The starting design was a 67-residue minibinder of two helices, and it had no well-defined position on its target, a DUF4412 domain-containing protein from a Candidatus Diapherotrites archaeon. Nothing here was measured: every structure and outcome came from computational prediction.

Target: MSGTPQEYRLQAKMTMGMNGETLLDQYFKGGKMRRLDGQSSGDGLNTNSRMFFLQNGGTVFCSTREGTETCFKVAPQNDEQSPAQFDAKAYAPKPEDYQLGNFTLAPLPPRMVAGESTICYKVTYAKEKVSEMSACYTPDGIAMYLEMTGPESSIHFEAQRLERRVNDADLVPPPAQSMEDLYKGISN

Starting binder: DEIIEKFFKRREAFKDIQKVIKKADELIDLIEKNPDLKEKEKKKEKLLIELKEEAKILYKIMYFLSL

The predicted pose of the binder on its target:
Amino acid sequence: MSGTPQEYRLQAKMTMGMNGETLLDQYFKGGKMRRLDGQSSGDGLNTNSRMFFLQNGGTVFCSTREGTETCFKVAPQNDEQSPAQFDAKAYAPKPEDYQLGNFTLAPLPPRMVAGESTICYKVTYAKEKVSEMSACYTPDGIAMYLEMTGPESSIHFEAQRLERRVNDADLVPPPAQSMEDLYKGISN
Amino acid sequence: DEIIEKFFKRREAFKDIQKVIKKADELIDLIEKNPDLKEKEKKKEKLLIELKEEAKILYKIMYFLSL
Repeated sequence: MSGTPQEYRLQAKMTMGMNGETLLDQYFKGGKMRRLDGQSSGDGLNTNSRMFFLQNGGTVFCSTREGTETCFKVAPQNDEQSPAQFDAKAYAPKPEDYQLGNFTLAPLPPRMVAGESTICYKVTYAKEKVSEMSACYTPDGIAMYLEMTGPESSIHFEAQRLERRVNDADLVPPPAQSMEDLYKGISN
Repeated sequence: DEIIEKFFKRREAFKDIQKVIKKADELIDLIEKNPDLKEKEKKKEKLLIELKEEAKILYKIMYFLSL
């Protein structure tokens, strides 16, 4: 398969600097991200967030605190292109980025991540700061591993489980308060 | 020039997260500017502040995953 992945759910762990661990759950369908969950635990409190990217271009963002989830909805905006979905193809490095010298790529040995064969690269950004990234992708472009060390932060990202099917029920947001209606109700 | 513009367009995929952050900021500002609303919406304002910070974290994550 040489194209953009059409459907998958990816569960991963991510550490950024000293901030502890975030558990991520990414849902792609139709070649676009439809939902992103984040769960962090740092100081004895669990925080859970779920973000739904709706097909109409709207967004629902939910946060769970002490067992209670509250959701807010933002309507699509028509002043710009439809912003509805992340395009999975937009996240992969492209030949023109390399040709312009914005970064360099060097192959690394292949790696198995979460039971998937991956193709790995060392990515070096050439600008004012030297930053290095090791990144591993499935052949169809799913990011499974990222290790980045830079002057301001370090990042470790590692997939735990990849499923090549997304249940449509998981893409339905909970009831949400419209942020636009809240603005109208509050504005005087 | 062209690669910078193309890179910027790829980052527009995160506009939905930025919209949530922006709308949360606007609601927080409205609540804080009105003493009556600040008292009535105290829990909601706290949740909006927390939601904004979580959205910022998710935005950073998505940015790095898009590299």

The first step combined Val20→Gln and Lys23→Ile in the binder's first helix with Lys44→Ser in its second, none of which had contacts that could be assigned. For this variant, the predicted interface was worse. It still found no settled position, leaving no structural explanation, and the starting sequence remained the working design.

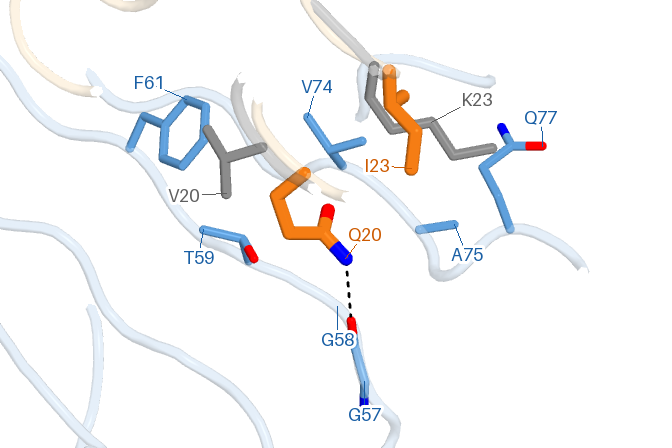
Val20→Gln and Lys23→Ile near target Thr59, Phe61 and Val74, with the old binder laid onto the new pose, old side chains gray, new ones orange and target residues blue. Each close-up shows one of several predicted models, with close polar atoms joined by dashes; the text follows the consensus of the predictions, so the two can differ.

Next came Ile61→Lys in the second helix, again with no known partners for the old residue. Bearing this replacement, the binder was predicted to bind with about the same strength. The lysine lay against target Met14, Met16 and Thr22, hydrogen-bonded to Thr22 and Ser40, and formed a salt bridge with Asp43. Plausible as those contacts looked, they brought no clear gain, and Ile61 stayed.

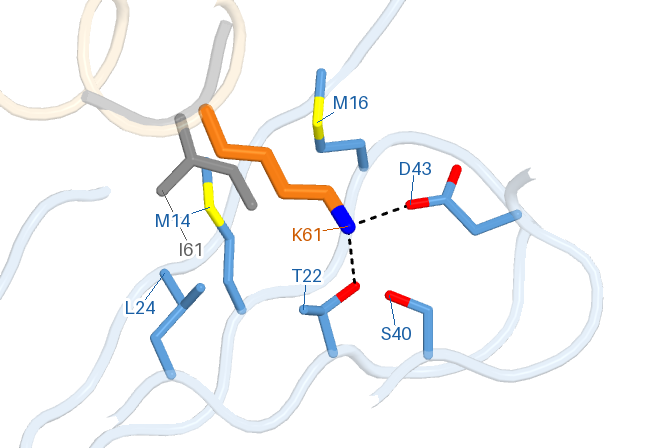
Ile61→Lys beside target Met14, Met16, Thr22, Ser40 and Asp43.

Leu51→Met changed another second-helix residue whose partners were undefined. It was computed to be favorable for binding and entered the working design. The binder now had a definite position, with its methionine resting on Phe61, Ser63 and Phe72 in the target's strands. A flexible, unbranched side chain probably fitted among these aromatic rings more easily than leucine.

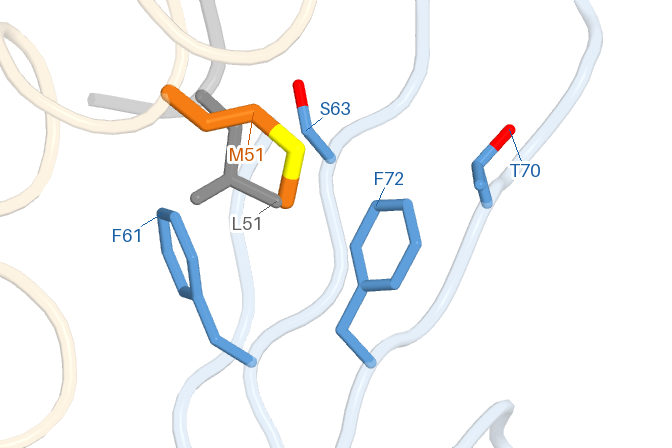
Leu51→Met with target Phe61, Ser63, Thr70 and Phe72.

The following step paired Glu26→Lys, where the binder's glutamate lay against target Tyr183, with Met51→Gln, at the methionine just introduced. Together they tended to worsen predicted binding and were dropped. The binder again lacked a reliable position. Putting a polar amide against the target's phenylalanines was a likely cause, though this pair alone could not separate the two replacements.

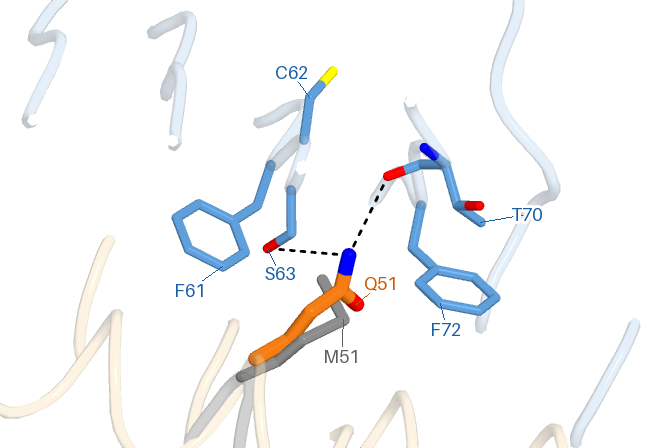
Met51→Gln near target Phe61, Ser63 and Phe72.

Phe7→Arg removed a first-helix ring that had leaned on target Tyr137. For this variant, the modelled interface improved, and the replacement was kept. The arginine hydrogen-bonded to target Tyr125, while binder Leu48, Ala55 and Phe64 gained contacts with target Phe72, Phe61 and Met16, respectively. Such distant gains suggested that the benefit came partly from a better seating of the second helix.

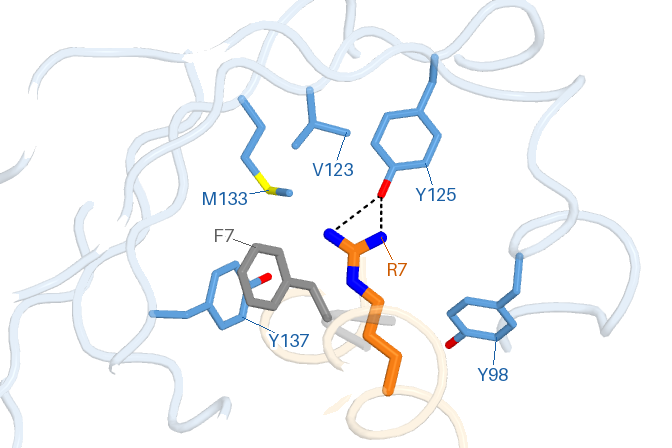
Phe7→Arg among target Tyr98, Tyr125 and Tyr137, with the old binder laid onto the new pose.

Leu58→Phe enlarged a second-helix residue that touched the target's Leu36, Met51 and Phe61. With this replacement, the binder was expected to bind more strongly, and it was carried forward. The ring kept those partners and reached target Asp37, Gly38 and Ser49, while binder Glu54 gained a hydrogen bond to Ser49. Glycine leaves open space on a strand, which a flat ring presumably covered better than leucine.

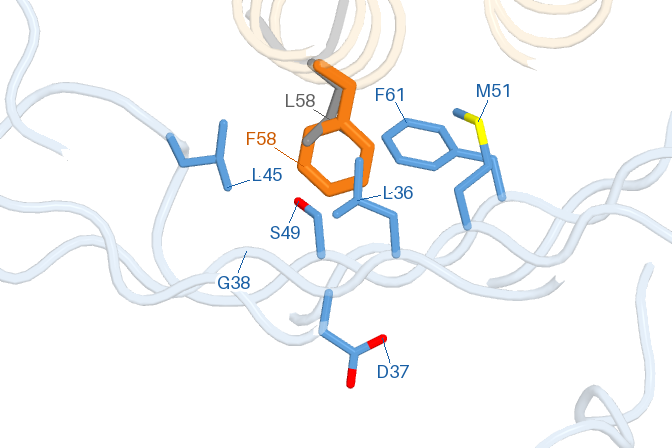
Leu58→Phe with target Leu36, Gly38, Ser49, Met51 and Phe61.

Arg11→Asn and Glu26→Pro then altered first-helix residues that rested on target Tyr98 and Tyr183, respectively. The pair was strongly unfavorable for predicted binding and was discarded. Neither new residue held a lasting contact, and despite some gains elsewhere, binder Glu12 lost its salt bridge to target Lys32 and binder Leu48 left target Phe72. Proline, lacking the backbone NH that a helix needs, may have distorted the binder, although shortening Arg11 could also have contributed.

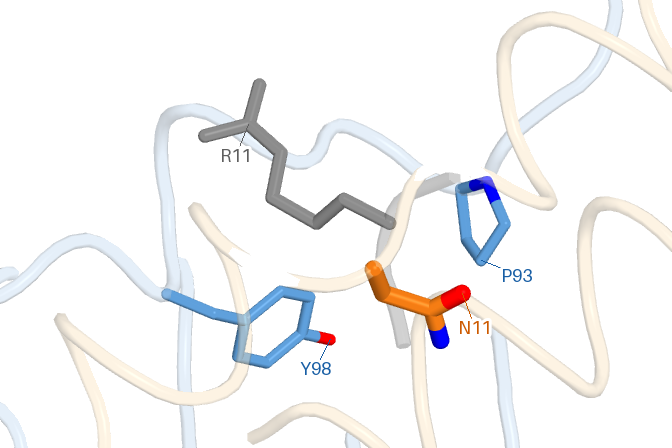
Arg11→Asn near target Pro93 and Tyr98.

Ile3→Met, Glu26→Lys and Glu41→Tyr came together. Binder Ile3 had touched target Tyr121 and Tyr137, Glu26 lay on target Tyr183, and Glu41, in the second helix, only grazed target Ile186. The combination improved computed binding and became the working design. Met3 retained only Tyr137, Lys26 stayed on Tyr183, and Tyr41 settled against Ile186. Binder Lys23 gained a salt bridge to target Glu180 and binder Lys44 a hydrogen bond to target Gln177, though the Glu12 salt bridge was lost. A better grip on the target's C-terminal helix may explain the result, but no single replacement could be credited. Lys26 was evidently tolerable, which pointed to Gln51 as the earlier problem.

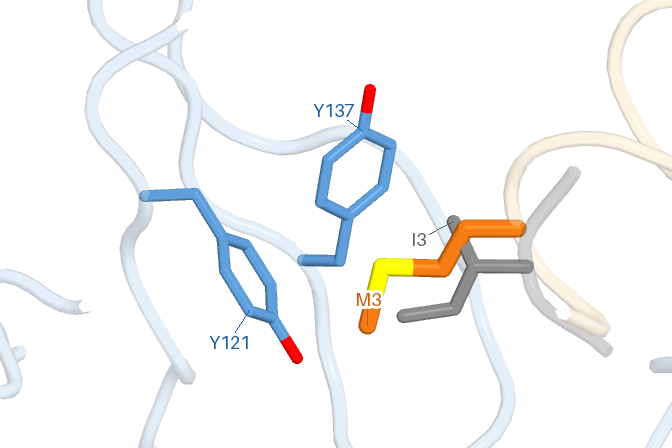
Ile3→Met beside target Tyr121 and Tyr137.

Glu2→Gln, at a binder residue with no consistent partner, accompanied Phe58→Arg, at the ring spread over the target's strands. For this variant, the predicted interface was worse, so neither was kept. Gln2 merely brushed target Met1 and Pro139. Arg58 hydrogen-bonded to target Ser49 and the Gly38 backbone but gave up the target's Met51 and Phe61, and binder Glu54 lost its bond to Ser49. The new polar contacts probably could not repay the lost hydrophobic packing.

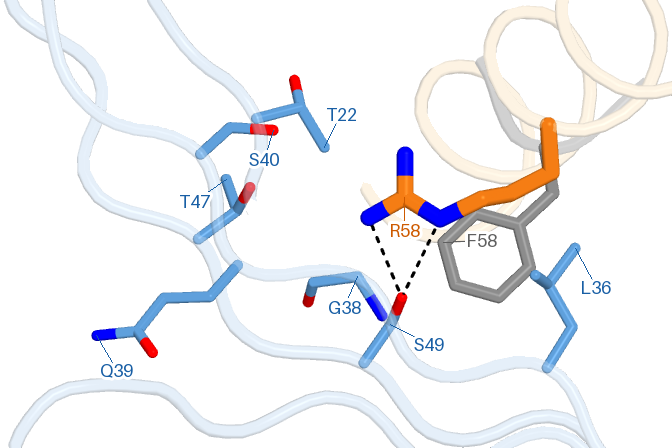
Phe58→Arg with target Leu36, Gly38 and Ser49.

Leu37→Lys changed a second-helix residue lying against target Ile186. Bearing it, the binder had essentially unchanged predicted affinity, and Leu37 stayed. The lysine still lay on Ile186 and hydrogen-bonded to its backbone, while binder Leu30 lost target Ser187. Lysine's long aliphatic stem seemed an adequate substitute at this edge of the interface.

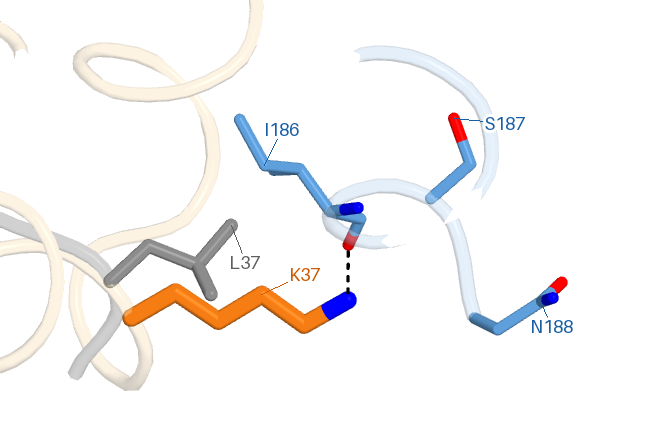
Leu37→Lys beside target Ile186, Ser187 and Asn188.

At the binder's C-terminus, Leu67→Phe replaced a residue in only glancing contact with target Tyr125. It was neutral for modelled binding and was not adopted. The ring lay against target Met133, perhaps simply exchanging one modest contact for another.

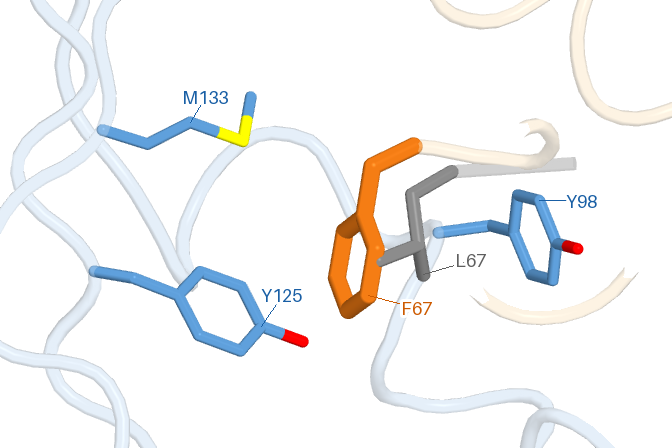
Leu67→Phe near target Tyr98, Tyr125 and Met133.

Another step combined Lys6→Arg, Ile17→Thr and Lys60→Arg. Binder Lys6 had skimmed target Gly141, Ile17 had rested on the target's Met51 and Phe53, and Lys60 on target Met16. The set tended to leave predicted binding alone, and the working design stood. Arg6 hydrogen-bonded to the Gly141 backbone, Arg60 kept Met16, and the smaller Thr17 lost Phe53. Binder Met3 also reached target Phe103 and Leu105, and the Glu12 salt bridge returned, so gains and losses may have cancelled.

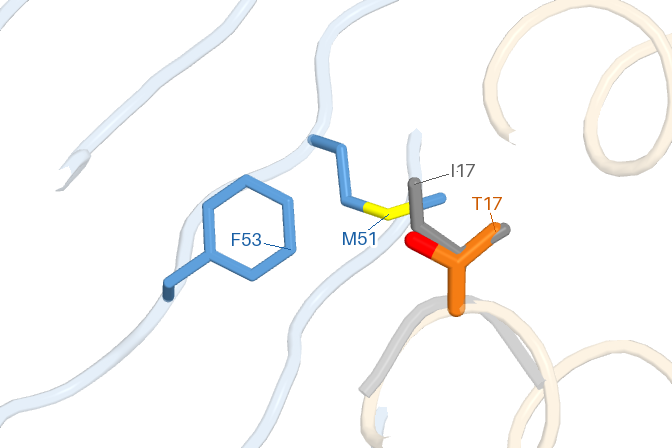
Ile17→Thr with the target's Met51 and Phe53.

Lys56→Ile altered a second-helix residue that had no regular contact with the target. For this variant, the computed interface was about as good as before, and the lysine was retained. Isoleucine did reach Tyr91 in a target loop, but that contact was apparently too peripheral to matter.

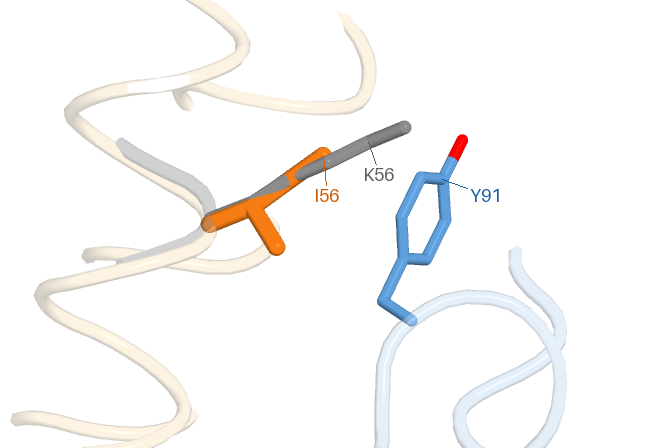
Lys56→Ile beside target Tyr91.

Glu2→Pro and Lys6→Asn came next, near the binder's N-terminus, where Glu2 had no lasting partner and Lys6 only skimmed target Gly141. With both, the binder was predicted to bind more strongly, and they were carried forward. Pro2 and Asn6 each lay against target Tyr137. Binder Met3 gained target Leu105, and binder Lys9 hydrogen-bonded to target Gln6 and Tyr8. Proline is easily accommodated in a helix's first turn, unlike its middle, and the two compact residues may have let this end sit closer. Their separate shares remained unknown.

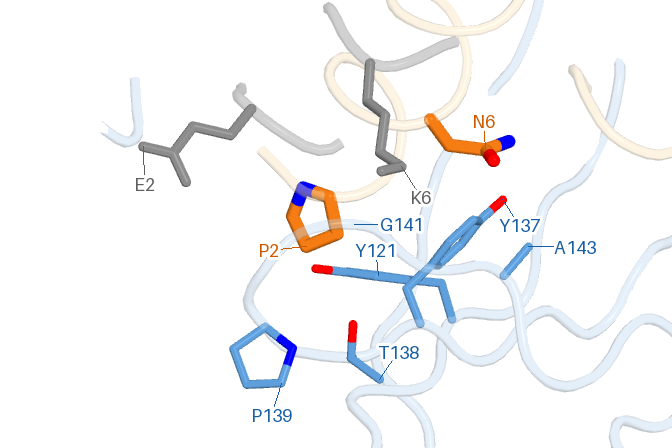
Glu2→Pro and Lys6→Asn near target Tyr137, Pro139 and Gly141, with the old binder laid onto the new pose.

Lys19→Asn was then tried with Leu37→Lys and Lys56→Ile. Binder Lys19 had hydrogen-bonded to the backbone of target Pro76, Leu37 lay on target Ile186, and Lys56 by now touched target Tyr91. The trio was neutral for predicted binding and was set aside. Asn19 bonded to the backbone of target Ala75 instead, Lys37 bonded to the backbone of target Ile186 and Asn188, and Ile56 made no persistent contact. Binder Lys23 also lost its packing against target Met179 and Glu180. As before, rearranging these outlying contacts seemed to make little difference.

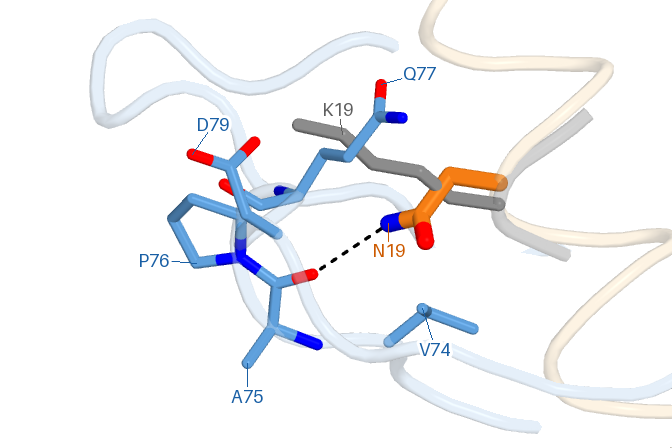
Lys19→Asn with target Ala75, Pro76 and Gln77.

Asp16→Val, Lys22→Thr and Met51→Phe were introduced together. Binder Asp16 had rested on target Phe53, Lys22 had hydrogen-bonded to target Gln85, and binder Met51 sat among target Phe61, Cys62, Ser63 and Phe72. The set made modelled binding much worse and was rejected. Val16 added target Thr59, but Thr22 lost its hold, and Phe51 kept only the phenylalanines. Binder Pro2 also left Tyr137, and Lys9 lost its bonds to target Gln6 and Tyr8. A rigid ring may have fitted poorly where methionine could bend, though the blame could not be assigned to one replacement.

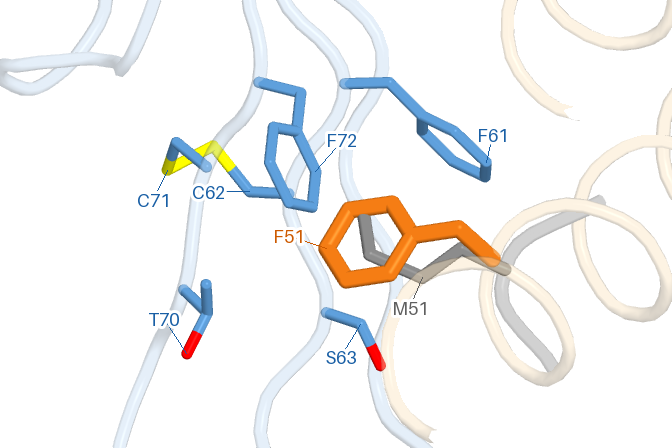
Met51→Phe among target Phe61, Cys62, Ser63 and Phe72.

Leu67→Met returned to the binder's C-terminal residue, which now lay against target Tyr125 and Met133 and made a backbone hydrogen bond to target Tyr137. For this variant, the predicted interface was worse, and leucine stayed. Methionine kept the packing but not the hydrogen bond. Binder Ile4 and Arg7 gained target Tyr98, while binder Lys9 lost target Tyr8 and its backbone bond to target Met33. This suggested a shift of the first helix, though the contacts did not show why methionine would cause it.

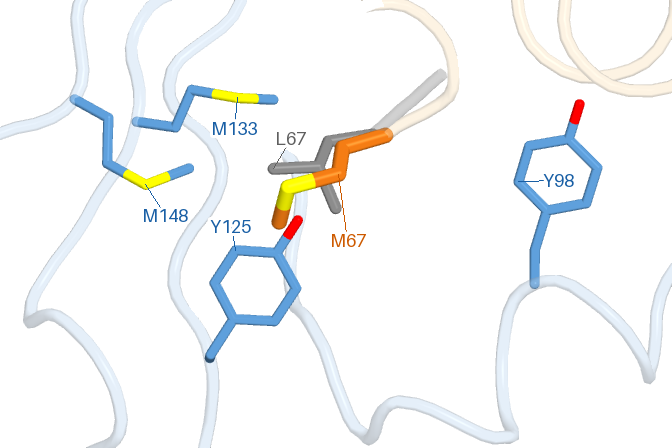
Leu67→Met near target Tyr98, Tyr125, Met133 and Met148.

The best design overall therefore carried Glu2→Pro, Ile3→Met, Lys6→Asn, Phe7→Arg, Glu26→Lys, Glu41→Tyr, Leu51→Met and Leu58→Phe. It was predicted to bind far better than the start, with a well-defined interface.

Final binder: DPMIENRFKRREAFKDIQKVIKKADKLIDLIEKNPDLKEKYKKKEKLLIEMKEEAKIFYKIMYFLSL

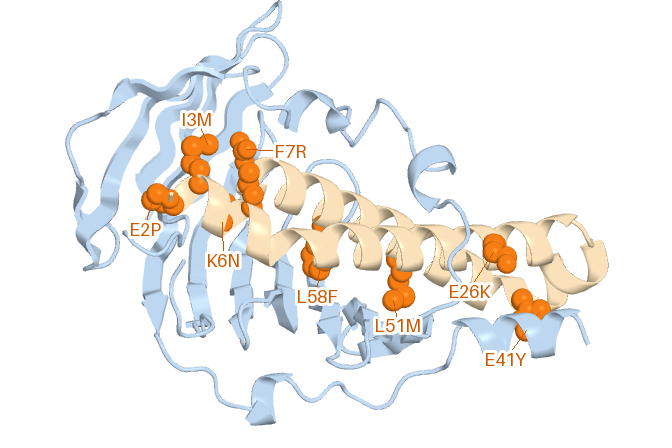
The whole final complex, with the target pale blue, the binder pale orange and the side chains that differ from the start as orange spheres.

For this target, the predictions favor hydrophobic side chains of the right shape laid across its strands. The clearest cases are a flexible methionine at binder position 51, against target Phe61, Ser63 and Phe72, and a phenylalanine at binder position 58, over target Leu36, Gly38 and Met51. Arginine is preferred to phenylalanine at binder position 7, where it ended beside target Phe103, and leucine to methionine at position 67.

With less certainty, since they arrived in groups, the predictions favor compact residues at binder positions 2 and 6 and methionine at 3, all against target Tyr137. The same caution applies to Lys26 and Tyr41 in the binder, which joined its Leu27 and Leu30 along the target helix bearing Tyr183 and Ile186.

The changes to avoid, judged from combined replacements, are a mid-helix proline at binder position 26, glutamine or phenylalanine at 51, and arginine at 58. Extra contacts at the margins, as at binder positions 37 and 56, brought no predicted benefit.